The target is a WYL domain-containing protein from Pseudonocardiaceae.

Target sequence: MTKHNPPEAEIVARSFTESGCQVTSVIYDPADAQQILYGVVTRDGVLVGSYYCADRVRQCDWRIVTADGHEPTLDGTPVRPRDEGSAVIVLTTILTAPEHEIDQRLRDATRPPR

Starting minibinder sequence: SFSSVDEVFEYLRRLVRNLPESEPIEVYPRSNGGNVIIFLRTPDGEPRKLVEVPISEFLAVLEERLIRQ

Structure prediction before any mutation:
């Protein structure tokens, strides 16, 4: 009989840049099955906003919170990105896009795949 | 509430390891002035504030945990 002692999983981070912002994902990684818990978007050391995955196991049901604690909306409905990349695009778009382009860019970032 | 981000990360490690895989949780930071508040919501409860720290302290802890590329 083989004795099994599973290794302790850690909370780790990875980072990347998008649209001049630093993005840091906080990940729970049980045996290489990385689960993003939440991500942080900053610019010049200032929080732009955050996103999280409400269903950590399926890596779905993404939510967004701006730094001031609000959920961005489109046509009165909270924005629900389809994945991490879309969540990042939503946050960086709110920060950087001309005001008259924001709604269209949010629609593009949250459009269901074809 | 916790007194440091490292204590929050240790708590989260234990929590997510012990929760059934089907149980959703929500963990997210929000800003409060120059500070960051980390919130947790589980299916059976209201959102709870886990910690509030300066943003620079929060970002420093994230940087310590970066995986190598």
């Amino acid at each position: 009989m083989t004795k099994h002692n599973p290794p302790e999983a850690e909370i780790v981070a990875r980072s990347f840049t998008e649209s001049g912002c630093q993005v840091t994902s906080v990940i729970y990684d049980p045996a290489d099955a990385q689960q993003i818990l939440y991500g942080v978007v900053t610019r010049d050391g200032v929080l732009v906003g955050s996103y999280y995955c409400a269903d950590r196991v399926r890596q779905c049901d993404w939510r967004i919170v701006t730094a001031d604690g609000h959920e961005p909306t489109l046509d009165g409905t909270p924005v629900r990105p389809r994945d991490e990349g879309s969540a990042v695009i939503v946050l960086t778009t709110i920060l950087t896009a001309p005001e008259h382009e924001i709604d269209q860019r949010l629609r593009d970032a949250t459009r269901p795949p074809r | 509430s916790f007194s440091s981000v490292d204590e929050v990360f240790e708590y989260l490690r234990r929590l997510v390891r012990n929760l059934p895989e089907s149980e959703p949780i929500e963990v997210y930071p929000r800003s409060n002035g120059g500070n960051v508040i980390i919130f947790l919501r589980t299916p059976d409860g209201e959102p709870r504030k886990l910690v509030e720290v300066p943003i620079s302290e929060f970002l420093a802890v994230l940087e310590e945990r970066l995986i190598r590329q």

All structures and changes in binding described here are computed predictions, unconfirmed by measurement.

## Candidate 1: E21K

The binder's loop residue E21 rests against target V57. What does reversing its charge do?

Result: Predicted binding is about the same, so the starting design remains the incumbent. K21 also rests on V57, suggesting that this contact depends on the side chain's carbon stem more than its charge.

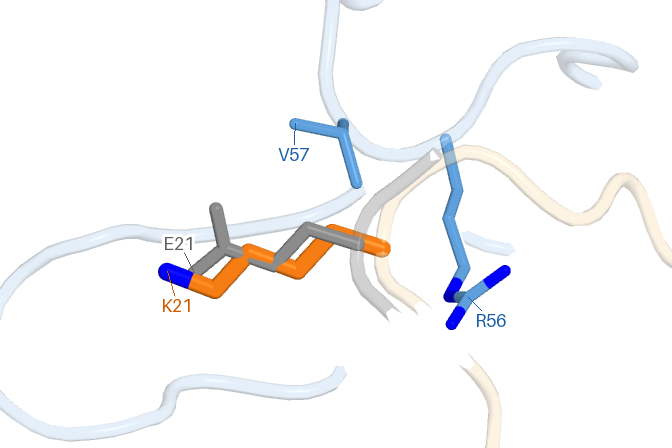
E21K beside target R56 and V57, with the old side chain in gray, the new one in orange and target residues in blue. Each close-up shows one of several predicted models, with close polar atoms joined by dashes; the description keeps to bonds found in a majority of the models.

## Candidate 2: S31T

In the binder's first strand, S31 touches target A67 and pairs with it through a backbone hydrogen bond. Does an added methyl group matter?

Result: The mutation is expected to be neutral and is not kept. T31 hydrogen-bonds to the A67 backbone and reaches target L47, while binder I55 loses target V46, perhaps an even trade.

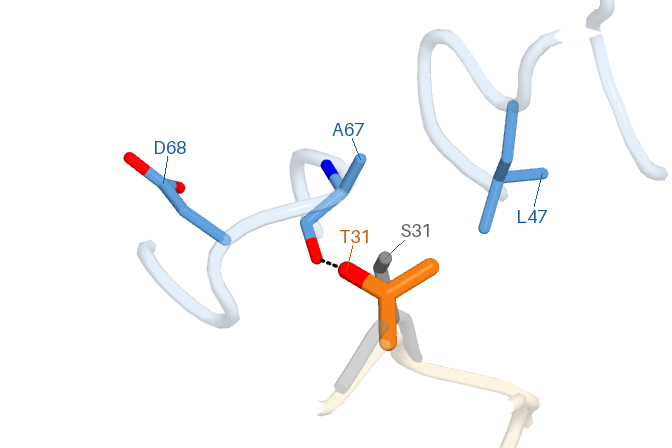
S31T with target L47, A67 and D68.

## Candidate 3: R17E

R17, in the binder's first helix, only grazes target Y28. How does glutamate fare here?

Result: Little changes in predicted binding, and the incumbent stays. E17 settles against target Y28 and the binder's own Y28 meets target V65, but these contacts apparently add little.

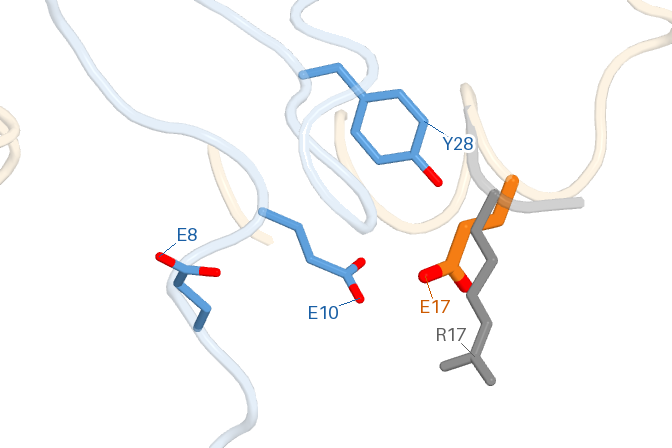
R17E near target E8, E10 and Y28.

## Candidate 4: F39N

F39, in the binder's second strand, has no lasting contact with the target. What happens when its ring gives way to a small amide?

Result: This is a better predicted binder and becomes the incumbent. N39 makes no lasting contact either. Elsewhere, binder R17 gains target E8, binder Y28 gains target V65, and binder L59 loses target G45. The effect seems indirect, and the contacts do not establish its cause.

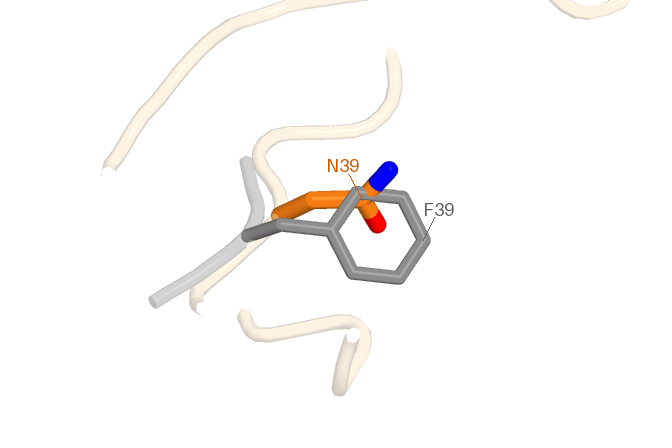
F39N, with no target residue near enough to draw.

## Candidate 5: I55L

I55, in the binder's second helix, lies against target V46 and L47. Can its isomer leucine stand in?

Result: The swap is expected to hurt, so I55 stays. L55 touches the same residues, while binder P29 loses target V40 and binder V16 and F58 gain target R56 and Y38, respectively. Since hydrophobicity hardly changes, side-chain shape may be what matters.

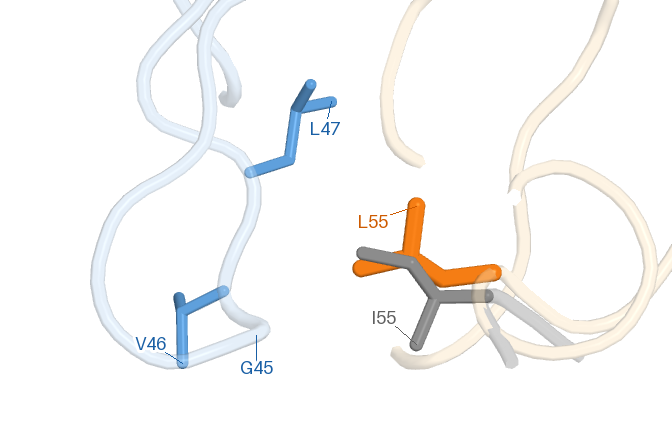
I55L beside target G45, V46 and L47.

## Candidate 6: R13Q+L19F+E26I

R13, in the binder's first helix, forms a salt bridge with target E8 and touches A9 and I11. In the following binder loop, L19 brushes target R56 and E26 hydrogen-bonds to target Y52. What comes of replacing all three?

Result: The candidate is a poorer predicted binder and is dropped. Q13 hydrogen-bonds to the target backbone at A9 and I11, the F19 backbone bonds to R56, and I26 still touches Y52. However, the salt bridge and the Y52 hydrogen bond disappear, and binder E21, E23 and I25 lose their hold on target R56 and V57. These losses may outweigh the gains, though no single mutation can be blamed.

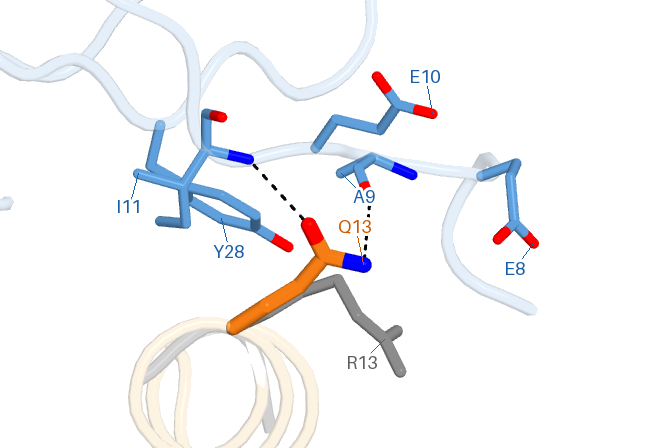
R13Q among target E8, A9, E10, I11 and Y28.

## Candidate 7: E26Q

Binder E26 leans on target Y52 and hydrogen-bonds to it. What does a neutral side chain of similar size do?

Result: E26Q is expected to hurt and is set aside. Q26 preserves both interactions, but binder R13 and R17 lose their salt bridges to target E8. The cost may therefore arise away from the mutated site.

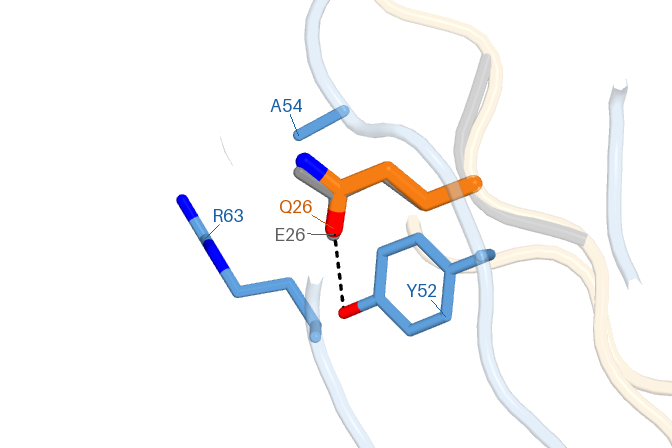
E26Q with target Y52, A54 and R63.

## Candidate 8: L19T

The binder's loop residue L19 makes only glancing contact with target R56. How does a smaller, polar residue compare?

Result: L19T is expected to help, and it joins F39N in the incumbent. The T19 backbone hydrogen-bonds to R56. Threonine may favor a loop shape that presents its backbone to the arginine. F19 makes this bond too in candidate 6, but here the neighboring loop contacts survive.

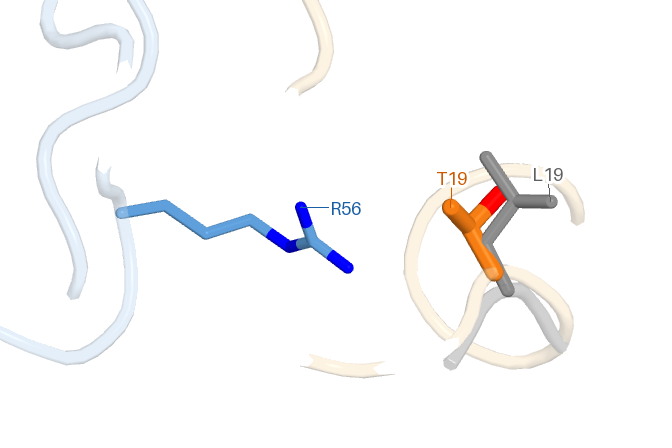
L19T next to target R56.

## Candidate 9: V27P+P29V+R30V

Along the binder's first strand, V27 touches target Y38, and R30 touches target G69. Between them, P29 sits against target Y38, V40 and S50, with a backbone hydrogen bond to S50. What follows from rebuilding this stretch?

Result: A better predicted binder emerges, and all three mutations are carried forward. P27 keeps Y38, V29 keeps Y38 and S50 while exchanging V40 for target L47, and V30 only skims the surface. Binder V36 also reaches L47, and binder R41 gains a salt bridge to target E71. Fuller nonpolar cover of L47 may contribute, but the credit belongs to the set.

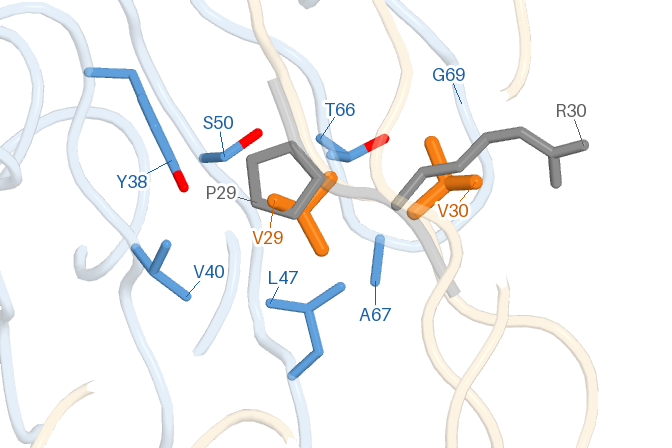
P29V+R30V with target Y38, V40, L47, S50, T66, A67 and G69.

## Candidate 10: F9I

F9, in the binder's first helix, lightly brushes target I11 and Y38. Does its aromatic ring matter?

Result: Predicted binding holds steady, and F9 is retained. I9 rests against I11, so either hydrophobic side chain seems adequate here.

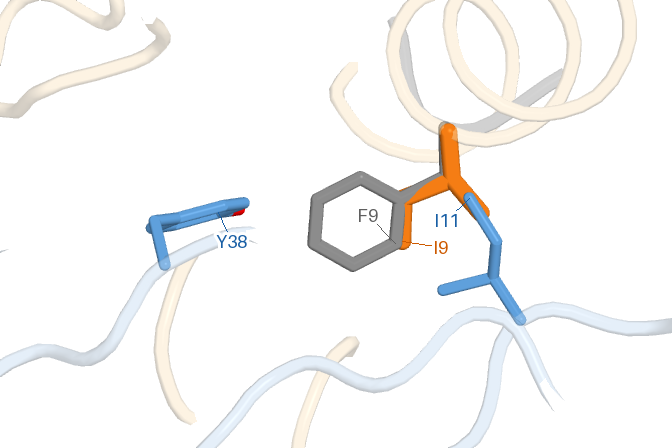
F9I near target I11 and Y38.

## Candidate 11: E21I+P24I+E26D

In the binder's loop, E21 touches target V57, P24 touches target A54, and E26 lies on target Y52 while forming a salt bridge with target R63. How does the loop respond to three mutations?

Result: Together they are expected to hurt, and none is kept. I21 merely grazes target R56, I24 has no lasting contact, and the shorter D26 keeps Y52 without the salt bridge. Binder P20, E23 and I25 all let go of R56, which suggests a disturbed loop, although the individual effects cannot be separated.

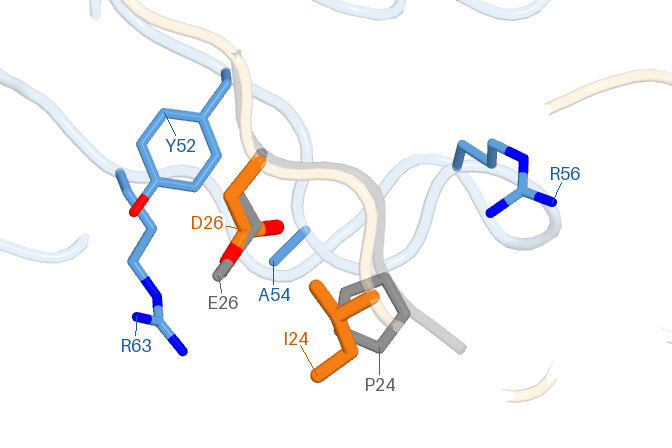
P24I+E26D with target Y52, A54, R56 and R63.

## Candidate 12: R41H

From the binder's second strand, R41 hydrogen-bonds to target Y52 and forms a salt bridge with target E71. What does the shorter histidine do?

Result: No clear change in binding is predicted, and the incumbent stands. H41 scarcely reaches Y52, and the E71 bridge is gone, as is that between binder E26 and target R63. These charge pairs may contribute little, as is common where water competes for them.

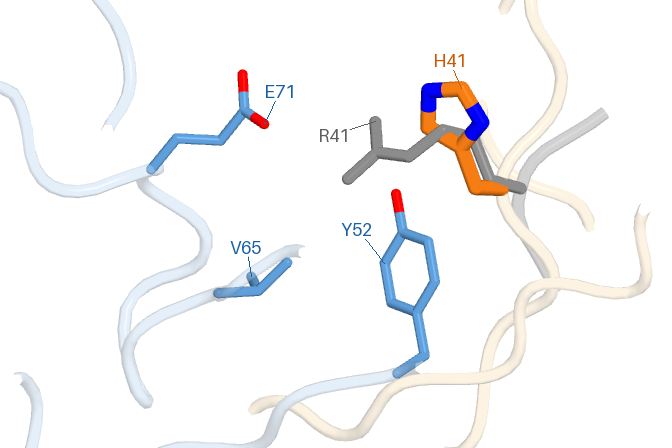
R41H beside target Y52, V65 and E71.

## Candidate 13: L62A

L62, in the binder's second helix, sits on target T24. What if it is trimmed to alanine?

Result: The candidate is a comparable predicted binder and is not adopted. A62 only skims target A13 and T24, while binder I55 shifts from target V46 and L47 to T42. The helix appears able to accommodate the lost bulk.

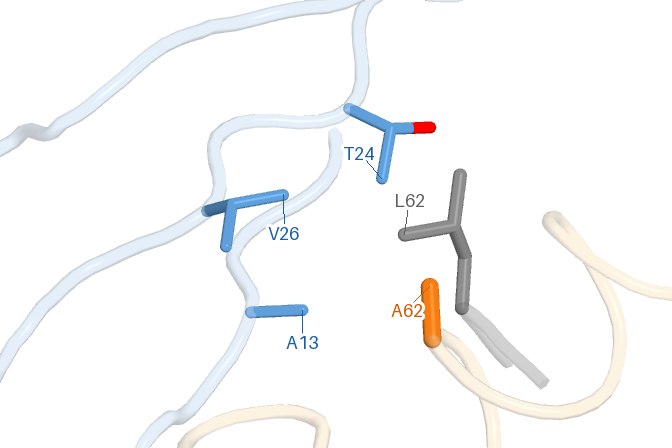
L62A near target A13, T24 and V26.

## Candidate 14: R41L

Binder R41 has polar links to target Y52 and E71. How does a wholly nonpolar replacement fare?

Result: R41L is expected to make little difference, so R41 stays. L41 loses both links and just brushes Y52. Together with R41H, this suggests that they are dispensable.

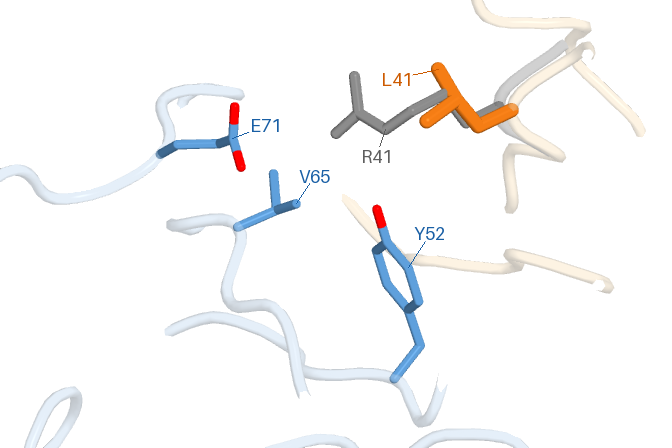
R41L with target Y52, V65 and E71.

## Candidate 15: V29S+I55V+L62I

Binder V29 contacts target Y38, L47 and S50, binder I55 contacts target V46 and L47, and binder L62 contacts target T24. What happens when the first turns polar, the second shrinks and the third changes its branching?

Result: This is a far poorer predicted binder and is discarded. The modelling cannot place it reliably on the target, so its contacts are unknown. Removing nonpolar surface from two residues that share L47 is a plausible cause, but none of these mutations is tested alone.

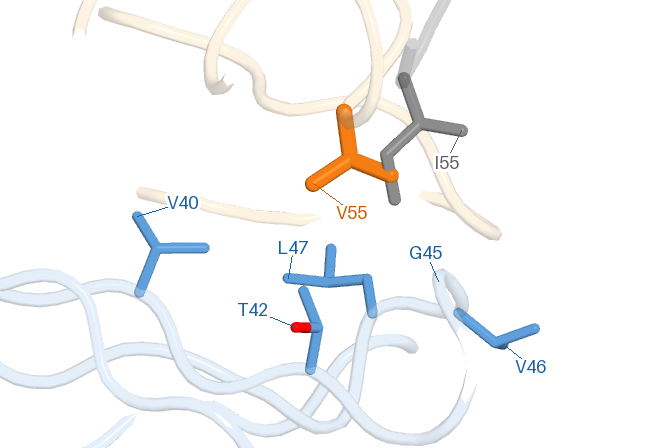
I55V with target V40, T42, G45, V46 and L47.

## Candidate 16: S4T

S4, in a loop near the binder's N terminus, makes no persistent target contact. Does threonine change anything?

Result: Predicted binding is essentially unchanged, and so is the incumbent. T4 also stays clear of the target, which probably explains the lack of effect.

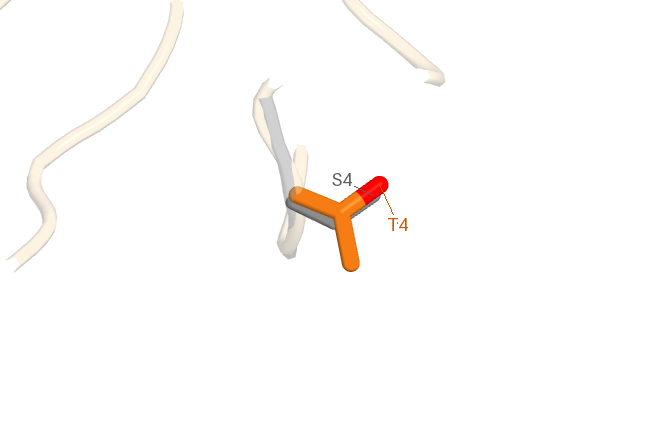
S4T, with no target residue close enough to show.

## Candidate 17: L66Y

In the binder's C-terminal loop, L66 lies against target A13 and R14. How does a larger aromatic residue fit?

Result: The mutation is expected neither to help nor to hurt, and it is left out. Y66 touches target I11 and takes over backbone pairing with A13 from binder R65, which also loses target I11 and V12. The tail seems to exchange one workable arrangement for another.

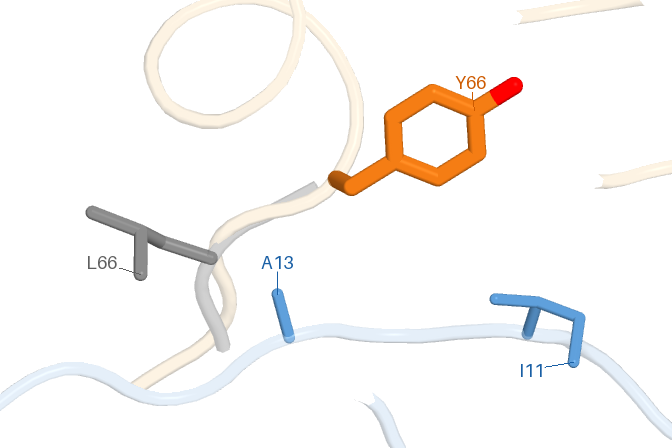
L66Y near target I11 and A13, with the old binder overlaid on the new pose.

## Candidate 18: R17K+E26R+V29I

Binder R17 forms a salt bridge with target E8, and binder E26 forms one with target R63 while touching Y52. Binder V29 sits against target Y38, L47 and S50. What do two conservative swaps and a charge reversal add up to?

Result: Predicted binding is about level, and the incumbent is retained. Both salt bridges vanish, but R26 still lies on Y52 and I29 preserves the valine's contacts. A negative charge at position 26 thus appears not to be essential, although the mutations could be offsetting one another.

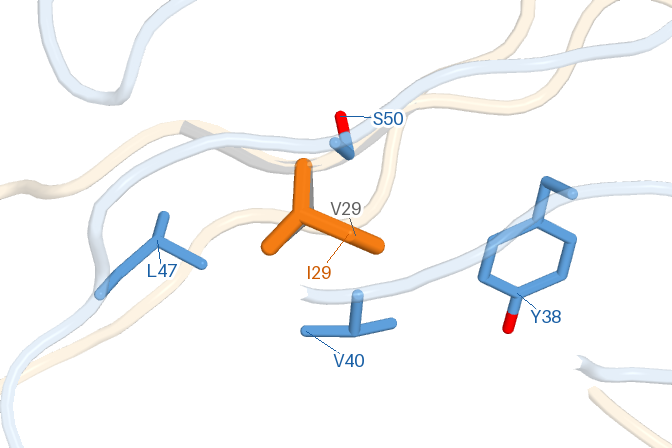
V29I among target Y38, V40, L47 and S50.

## Candidate 19: V36L

V36, in the binder's second strand, touches target L47. What does an extra carbon do?

Result: The expected effect is negligible, and V36 stays. L36 still meets L47, while binder V29 trades packing on target S50 for V40 and binder E26 loses its bridge to target R63. The added bulk seems only to redistribute contacts.

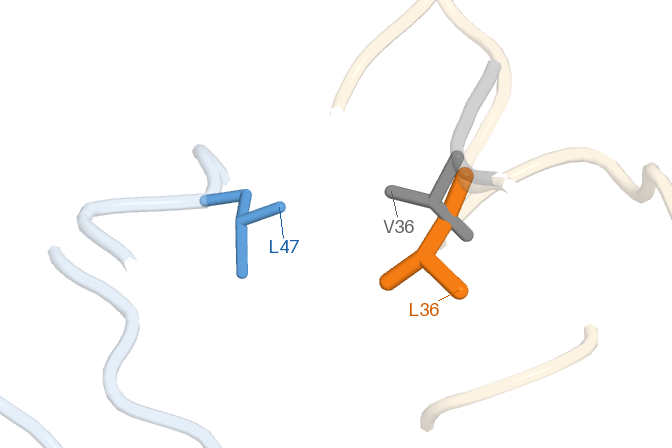
V36L beside target L47.

## What the predictions favor

The best design is candidate 9, which carries L19T+V27P+P29V+R30V+F39N and is a far better predicted binder than the starting design.

Final sequence: SFSSVDEVFEYLRRLVRNTPESEPIEPYVVSNGGNVIINLRTPDGEPRKLVEVPISEFLAVLEERLIRQ

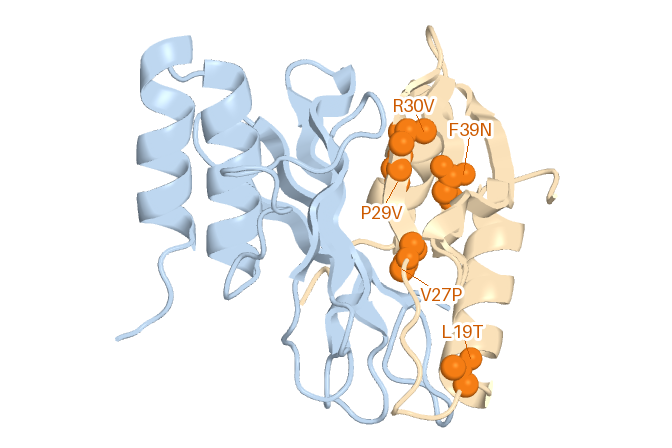
The final complex, with the target in pale blue, the binder in pale orange and side chains that differ from the start as orange spheres.

The predictions favor nonpolar cover over the target's strand residues Y38, V40, V46 and L47, supplied by binder P27, V29, V36, I55 and F58. Isoleucine is preferred to leucine at binder position 55, while positions 29 and 36 appear to accept a slightly larger aliphatic side chain.

They also favor a binder loop that offers backbone hydrogen bonds to target R56 from T19, P20 and E23, with E26 lying on target Y52. At the target's N-terminal end, E8 pairs with binder R13 and R17, and A13 pairs with the backbone of binder R65 and I67. Away from the interface, asparagine is preferred to phenylalanine at binder position 39.

Binder positions 4, 9, 21, 31, 41, 62 and 66 tolerate the single mutations tried, and a new contact alone does not promise better predicted binding. The predictions argue against E26Q, against combinations that loosen the loop from target R56, and most strongly against V29S+I55V+L62I, which cuts back the nonpolar side chains around target L47.